The binder covers a surface made mostly of loops, together with short stretches of strand and one helix residue, where nonpolar side chains lie among charged and polar ones. This surface belongs to a glycerol dehydratase reactivase beta/small subunit family protein from an unclassified Haladaptatus, and the sequence may represent one domain.

Target: MSNTVPSLRPQILVYHHGGRCDVLDFVEYGIEEEGVPWQVERIPRDELLMVANMAAEDSRLGIGIAIGDGNPSRIVLQHERMPEEQPIFDLSSPTTTQARLLGANSARLAKRTPLKRIRE

Starting nanobody: EVQLVESGGGLVQAGGSLRLSCAASGSILSILAVGWYRQAPGKQRVVVASILPFARLYYSNSVKGRFTISRDNAKNTVYLQMNSLKPEDTAVYYCWLLDYSGEEYWGQGTQVTVSS

Computed backbone of the complex, before any changes:
């Protein structure tokens, strides 16, 4: 069972394993630029596909992001209707530009607008 | 409303091949993901293969290297080429589509039976 409490507000949920880092900051910049509310919470679990799925299911917008600050770092963008093992995006060692685009895409999913390509 | 119609299932011996087709019709807006699930007797429906945004492909570990998903945009049809079939692949295979509005669409399913 999840250690998280489902959000009472319609917002994107961002679950991160460690402390704040550049990847997290740029994900937030991307979401903010698209104008959709979000909330960040620390979830100290290494199974990022599971964590992203939990975040999507806990989100009233159905959209979750999991951030791992390991080596390599990783970010996962998920929709509640996608299978856990099949996230919308799964980026290893993302640049700050890629993190910002992933954040923007999470908001674009919520707004049902076309996604931006993320080059890896 | 989107309708999904599967075809191509049947009985095949282990080691054989089948090609499943899924024709999509109706008011197809923007597709977020499209693919195939399967459900073996007494088990949960699980994803097999899918096409993600920007033509990225996903395969479950149990079918990787044996199955190939593809699509023909002109025909609004998604295919699953299944090679080197095993008895463990026996299941009802369902076409699945998720649009940008968050709506899921499912086909009626097609039976695949792999005899040993």
């Amino acid at each position: 069972m999840s250690n998280t409490v489902p959000s009472l507000r319609p917002q994107i949920l961002v679950y991160h394993h460690g402390g704040r880092c550049d990847v997290l900051d740029f994900v937030e910049y991307g979401i903010e630029e698209e104008g959709v509310p979000w909330q960040v919470e620390r979830i100290p679990r290494d199974e990022l596909l599971m964590v992203a799925n939990m975040a999507a299911e806990d989100s009233r917008l159905g959209i979750g992001i999991a951030i791992g600050d390991g080596n390599p770092s990783r970010i996962v963008l998920q929709h509640e209707r996608m299978p856990e093992e099949q996230p919308i995006f799964d980026l290893s060692s993302p640049t700050t530009t890629q993190a910002r685009l992933l954040g923007a895409n999470s908001a674009r999913l919520a707004k049902r607008t076309p996604l931006k390509r993320i080059r890896e | 409303e989107v309708q999904l119609v599967e075809s191509g299932g049947g009985l095949v011996q282990a080691g054989g091949s089948l090609r499943l087709s899924c024709a999509a019709s109706g008011s197809i807006l923007s597709i977020l993901a499209v693919g195939w699930y399967r459900q073996a007797p007494g088990k949960q429906r699980v994803v097999v293969a899918s096409i993600l945004p920007f033509a990225r492909l996903y395969y479950s570990n149990s079918v990787k290297g044996r199955f190939t998903i593809s699509r023909d945009n002109a025909k609004n049809t998604v295919y699953l080429q299944m090679n080197s079939l095993k008895p463990e692949d026996t299941a009802v295979y369902y076409c699945w589509l998720l649009d940008y509005s968050g709506e899921e669409y499912w086909g009626q399913g097609t039976q695949v039976t792999v005899s040993s």

All structures and outcomes are predictions from computer-generated interfaces, not measurements. Residues are numbered sequentially along each chain, not by an antibody scheme.

At the start, the binder's CDR2 lies along target residues Glu85 to Phe89 and reaches Leu115 to Arg117. CDR3 meets Arg81, Met82, Arg112 and Leu115, while CDR1 touches Met82, Ile88 and Leu109.

## Variant 1: positions 54, 96 and 100

Phe54Leu, Trp96Phe and Tyr100Gly sharply decrease predicted affinity. In CDR2, Leu54 keeps the target's Phe89 but loses Leu115, Lys116 and Arg117. In CDR3, Phe96 no longer holds target Met82, and Gly100 gives up Leu115. Shrinking these aromatic side chains probably uncovers more surface than new contacts from binder Pro53 and Arg56 can offset.

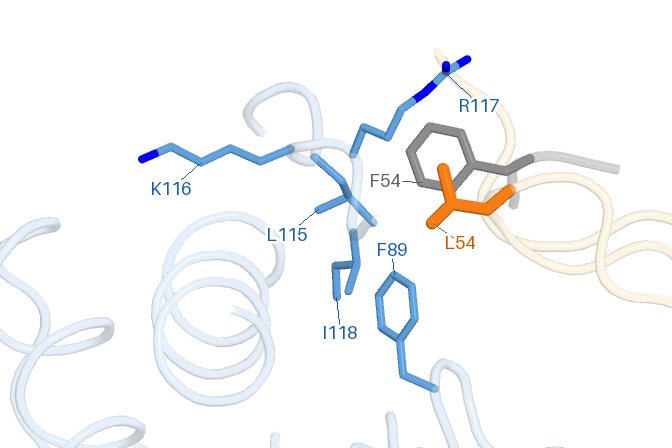
Phe54Leu beside target Phe89 and Leu115 to Ile118, with the old side chain gray, the new one orange and target residues blue. Only one of the repeated predictions is pictured each time, with dashes for its possible hydrogen bonds; only those that persist from model to model count as bonds in the text.

## Variant 2: positions 33, 98 and 101

With Ala33Leu, Leu98Arg and Ser101Arg, the design ranks far worse. The model cannot place it reliably. The original residues contact target Met82, Arg81 and Arg112, so the new arginines may meet like charges, and Leu33 may crowd Met82.

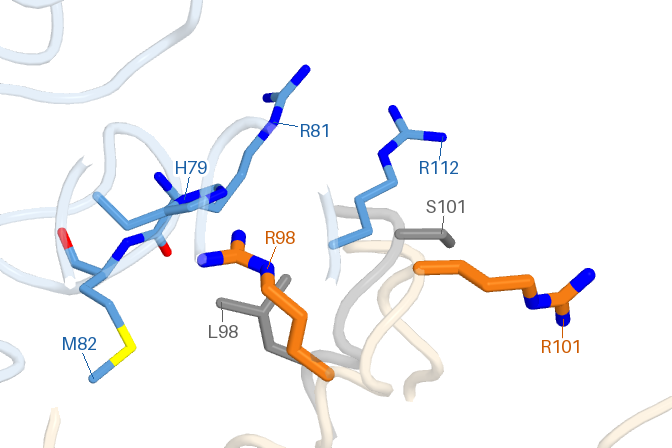
Ser101Arg and Leu98Arg laid onto the earlier pose, near target His79, Arg81, Met82 and Arg112.

## Variant 3: positions 52, 56 and 102

Leu52Ile, Arg56Ile and Gly102Leu are predicted to impair binding severely. Ile52 adds a contact with target Ile88, and Leu102 settles against His79. Ile56, however, loses the arginine's hydrogen bond to the target's Ile88 backbone and its packing on Phe89. That loss is the likeliest cost, since an aliphatic side chain cannot donate such a bond.

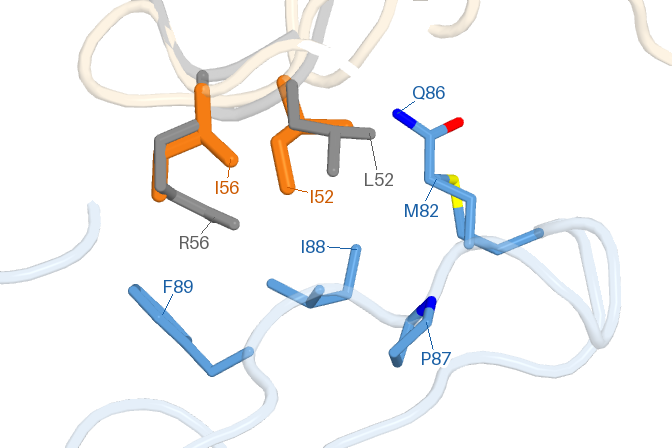
Leu52Ile and Arg56Ile with target Met82 and Gln86 to Phe89.

## Variant 4: positions 52, 54 and 104

The modelled interface deteriorates greatly with Leu52Ser, Phe54Leu and Glu104Thr. No dependable pose emerges. Smaller side chains at 52 and 54 would cover less of target Gln86 and the Leu115 loop, and Thr104 removes a negative charge beside Arg81.

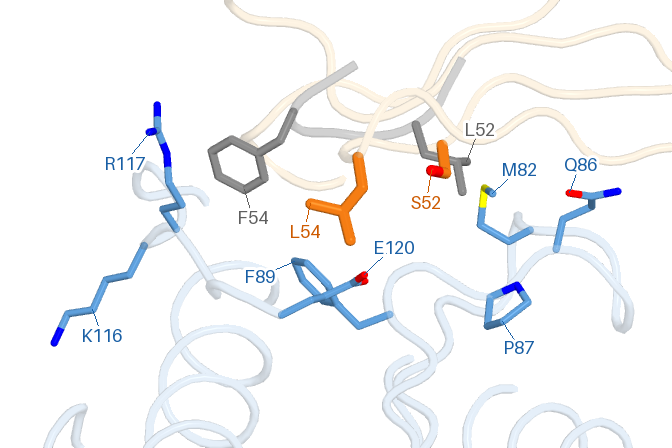
Phe54Leu and Leu52Ser near target Met82, Gln86, Phe89, Lys116 and Arg117.

## Variant 5: positions 50, 58 and 98

Ser50Leu, Tyr58Ser and Leu98Tyr make the nanobody much less likely to bind, by the model. Leu50 replaces a hydrogen bond to target Gln86 with nonpolar contact, Ser58 loses Glu85, and Tyr98 trades Met82 for His79. Pressing leucine against the Gln86 amide may leave that polar group without a partner. The starting nanobody remains the best design so far.

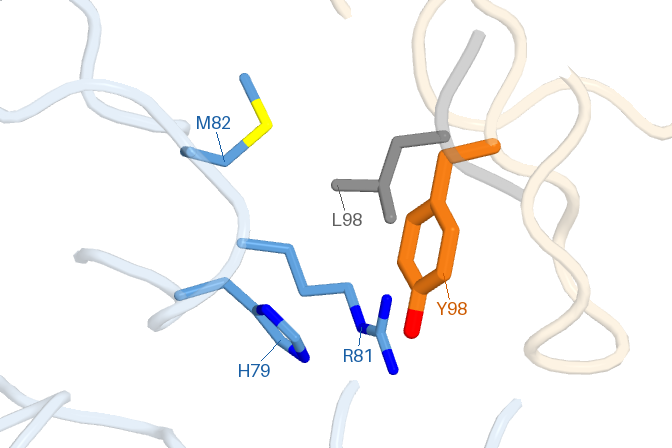
Leu98Tyr with target His79, Arg81 and Met82.

## Variant 6: positions 52, 58 and 102

Leu52Ile, Tyr58Ala and Gly102Phe greatly increase predicted affinity. Ile52 shifts from target Gln86 to the nonpolar Met82 and Ile88. Phe102 lies against His79 and Leu109, where glycine offered almost no contact. Ala58 gives up Glu85 but keeps Gln86, which gains a hydrogen bond from the binder's Ser50 backbone.

Better burial of nonpolar surface plausibly explains the gain, although no edit is isolated and Leu52Ile also appears in variant 3. All three edits carry forward.

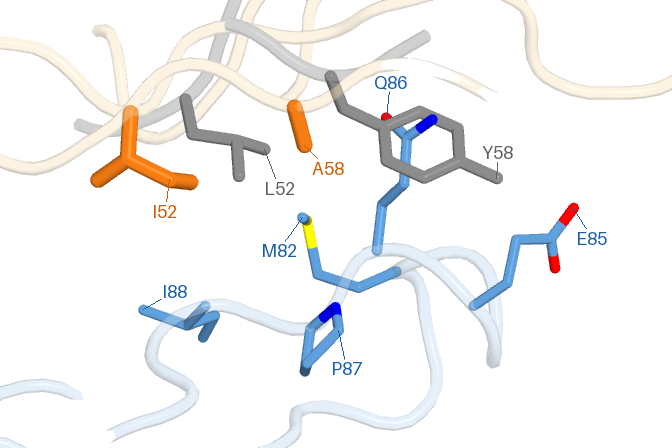
Leu52Ile and Tyr58Ala with target Met82 and Glu85 to Ile88.

## Variant 7: positions 50, 59 and 96

Adding Ser50Thr, Tyr59Leu and Trp96Leu gives a far worse ranking. The binder's placement becomes uncertain. Leucine would cover less of target Met82 and Pro83 than Trp96 does, and threonine's extra methyl group may disturb the hydrogen bonds to Gln86. Tyr59 only grazes the target.

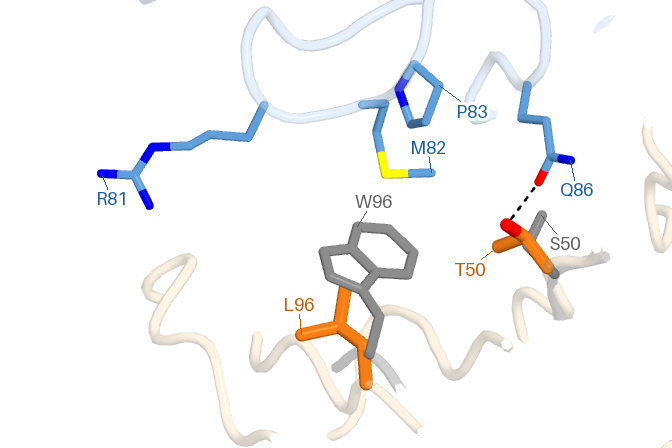
Ser50Thr and Trp96Leu near target Arg81, Met82, Pro83 and Gln86.

## Variant 8: positions 31, 53 and 101

Ile31Ser, Pro53Val and Ser101Asp improve the modelled interface. Val53 packs against target Phe89 and Leu115, whereas the proline in variant 6 has no lasting contact. Asp101 turns a glancing approach to Arg112 into a salt bridge. Position 31 has no stable target contact before or after, so the added packing and charge pairing are the more likely contributors. This becomes the best design so far, with all three edits retained.

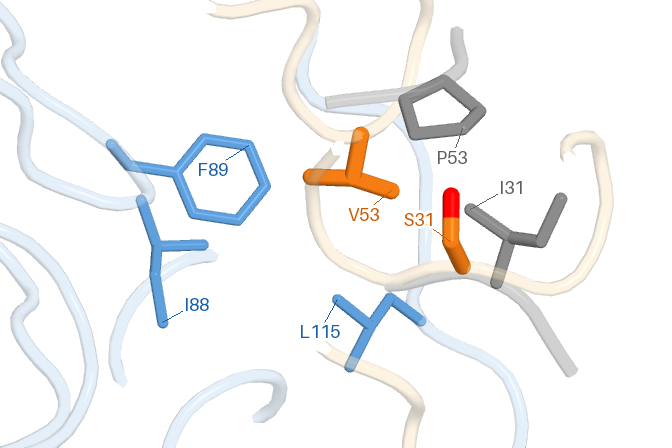
Pro53Val and Ile31Ser with target Ile88, Phe89 and Leu115.

## Variant 9: positions 50, 52 and 58

Predicted affinity falls steeply with Ser50Tyr, Ile52Leu and Ala58Gly. The model finds no convincing arrangement. All three original residues touch target Gln86, and a tyrosine ring may not fit where the small serine forms its hydrogen bond.

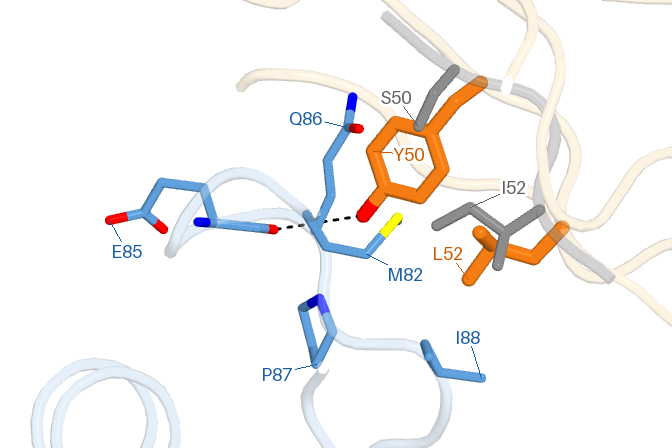
Ile52Leu and Ser50Tyr near target Met82 and Glu85 to Ile88.

## Variant 10: positions 50, 56 and 104

Ser50Pro, Arg56His and Glu104Phe leave the design far less likely to bind, by the model. Its pose is unreliable. The replaced residues supply hydrogen bonds to target Gln86 and the Pro87 and Ile88 backbone, plus a salt bridge to Arg81. Proline lacks the hydroxyl, histidine the reach and phenylalanine the charge to reproduce them.

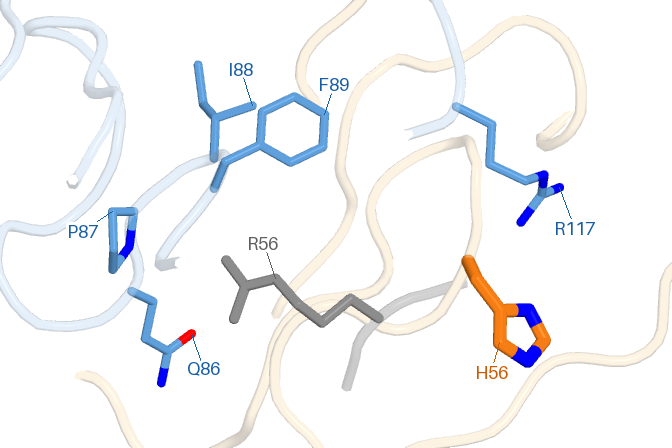
Arg56His laid onto the earlier pose, near target Gln86 to Phe89 and Arg117.

## Variant 11: positions 52, 100 and 102

The variant with Ile52Val, Tyr100Pro and Phe102Tyr ranks much worse. Val52 retains target Ile88 but loses Met82 and Gln86, and Pro100 loses Leu115. Tyr102 keeps His79 and Arg112 and exchanges packing on Leu109 for a hydrogen bond to its backbone. That bond apparently cannot repay the lost nonpolar contact.

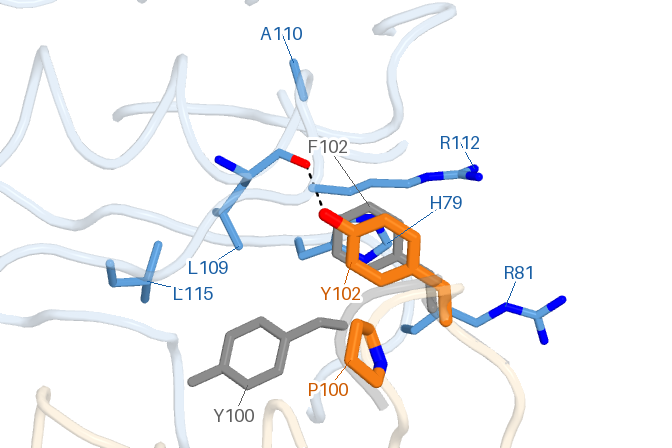
Phe102Tyr and Tyr100Pro near target His79, Arg81, Leu109, Arg112 and Leu115.

## Variant 12: positions 32, 56 and 98

Leu32Phe, Arg56Val and Leu98Gly are predicted to impair binding heavily. No trustworthy complex results. Valine cannot make Arg56's hydrogen bonds to the target backbone, and glycine strips away the side chain covering target Arg81 and Met82. Phe32 may also crowd Ile88 and Leu109.

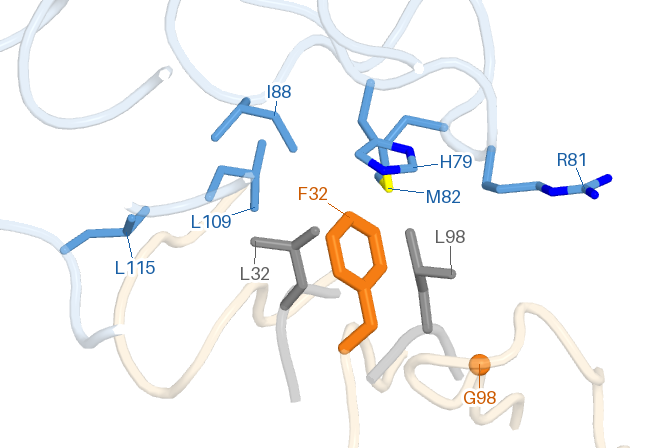
Leu32Phe and Leu98Gly near target His79, Arg81, Met82, Ile88, Leu109 and Leu115.

## Variant 13: positions 50, 52 and 101

With Ser50Arg, Ile52Leu and Asp101Gly, predicted affinity drops sharply. The model does not settle on a pose. Gly101 cannot form the salt bridge to target Arg112, and arginine is probably too bulky for serine's place beside Gln86.

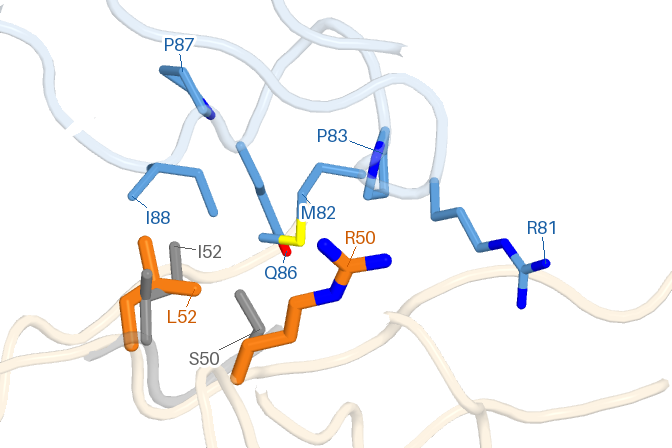
Ile52Leu and Ser50Arg near target Arg81 to Pro83 and Gln86 to Ile88.

## Variant 14: positions 52, 98 and 102

Ile52Leu, Leu98Gln and Phe102His rank far below the best design so far. The binding geometry is again uncertain. Glutamine and histidine put polar groups where nonpolar side chains cover target Met82 and Leu109, which may be costly. Leu52 is compatible with the starting pose, so its share is unclear.

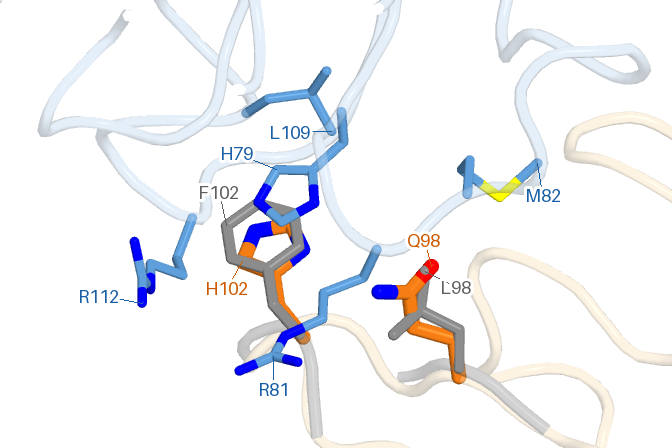
Phe102His and Leu98Gln laid onto the earlier pose, near target His79, Arg81, Met82, Leu109 and Arg112.

## Variant 15: positions 50, 56 and 100

Ser50His, Arg56Phe and Tyr100Met cause a large deterioration of the modelled interface. His50 preserves a hydrogen bond to target Gln86 and adds contact with Met82 and Pro83. Phe56 touches Phe89 but forfeits the backbone hydrogen bonds, and Met100 loses Leu115. These losses, with weaker packing by binder Ile52, Val53 and Trp96, seem to outweigh the additions.

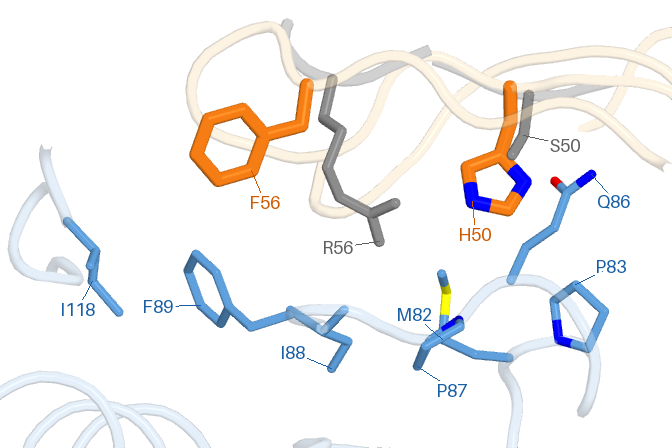
Arg56Phe and Ser50His near target Met82, Pro83 and Gln86 to Phe89.

## Variant 16: positions 32, 54 and 102

The design ranks worse with Leu32Met, Phe54Trp and Phe102Ser. Trp54 keeps the phenylalanine's partners, and Met32 adds target His79 to those of leucine. Ser102 forms a hydrogen bond to His79 but no longer covers Leu109 or Arg112, making the missing ring the likeliest cause.

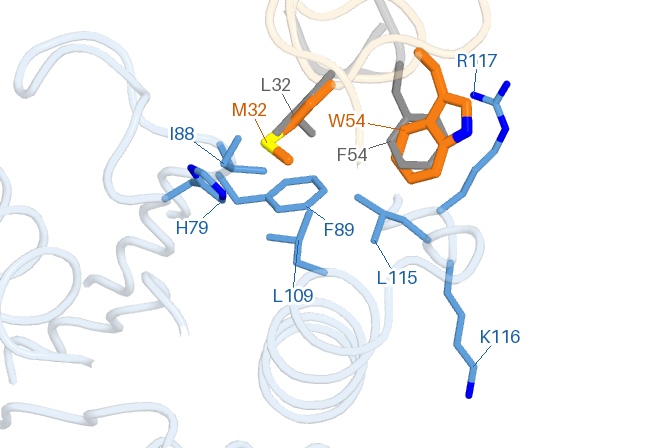
Phe54Trp and Leu32Met near target His79, Ile88, Phe89, Leu109 and Leu115 to Arg117.

## Variant 17: positions 58, 102 and 104

Ala58Ser, Phe102Gln and Glu104Phe greatly decrease predicted affinity. Ser58 still touches target Gln86. Gln102 forms a hydrogen bond to His79 but loses Leu109 and Arg112, while Phe104 rests on Arg81 without the salt bridge. Reduced coverage and lost charge pairing probably both contribute.

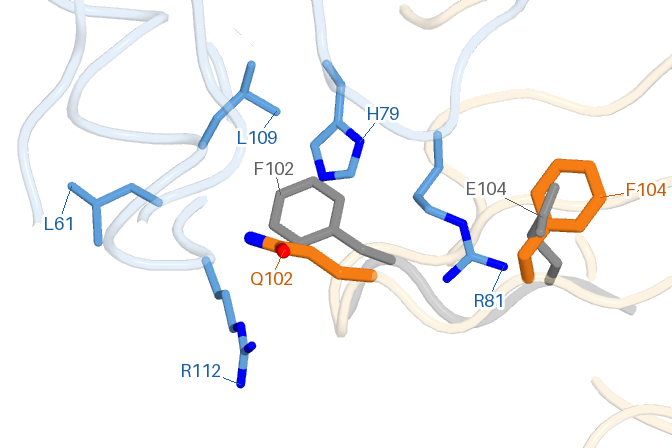
Phe102Gln and Glu104Phe near target His79, Arg81, Leu109 and Arg112.

## Final design

Variant 8 is the best overall, ranking far above the start with a confidently modelled interface. It carries Ile31Ser, Leu52Ile, Pro53Val, Tyr58Ala, Ser101Asp and Gly102Phe.

Final nanobody: EVQLVESGGGLVQAGGSLRLSCAASGSILSSLAVGWYRQAPGKQRVVVASIIVFARLAYSNSVKGRFTISRDNAKNTVYLQMNSLKPEDTAVYYCWLLDYDFEEYWGQGTQVTVSS

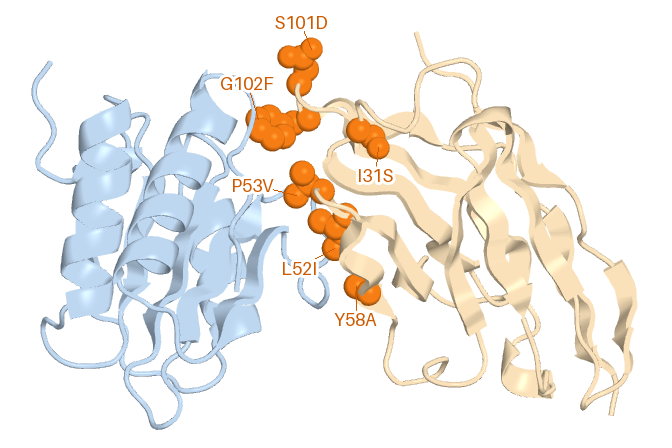
The final complex, with the target pale blue, the binder pale orange and side chains that differ from the start as orange spheres.

## What the target wants

Because edits always come in groups, preferences at single positions are inferences. The predictions favor broad nonpolar coverage. On the aliphatic side, binder Ile52 covers target Met82 and Ile88, Val53 covers Phe89 and Leu115, Leu32 covers Ile88 and Leu109, and Leu98 covers Arg81 and Met82. Aromatic rings suit binder position 54 against Phe89 and the Leu115 loop, 96 against Pro83, 100 against Leu115, and 102 against His79 and Leu109.

The favored polar contacts are a small Ser50 bonded to target Gln86, a long Arg56 reaching the Pro87 and Ile88 backbone, and acidic residues at binder positions 101 and 104 paired with Arg112 and Arg81. The predictions argue against replacing Ser50 or Arg56, shrinking the aromatic side chains, putting polar groups at 98 or 102, and facing the target's arginines with positive charge.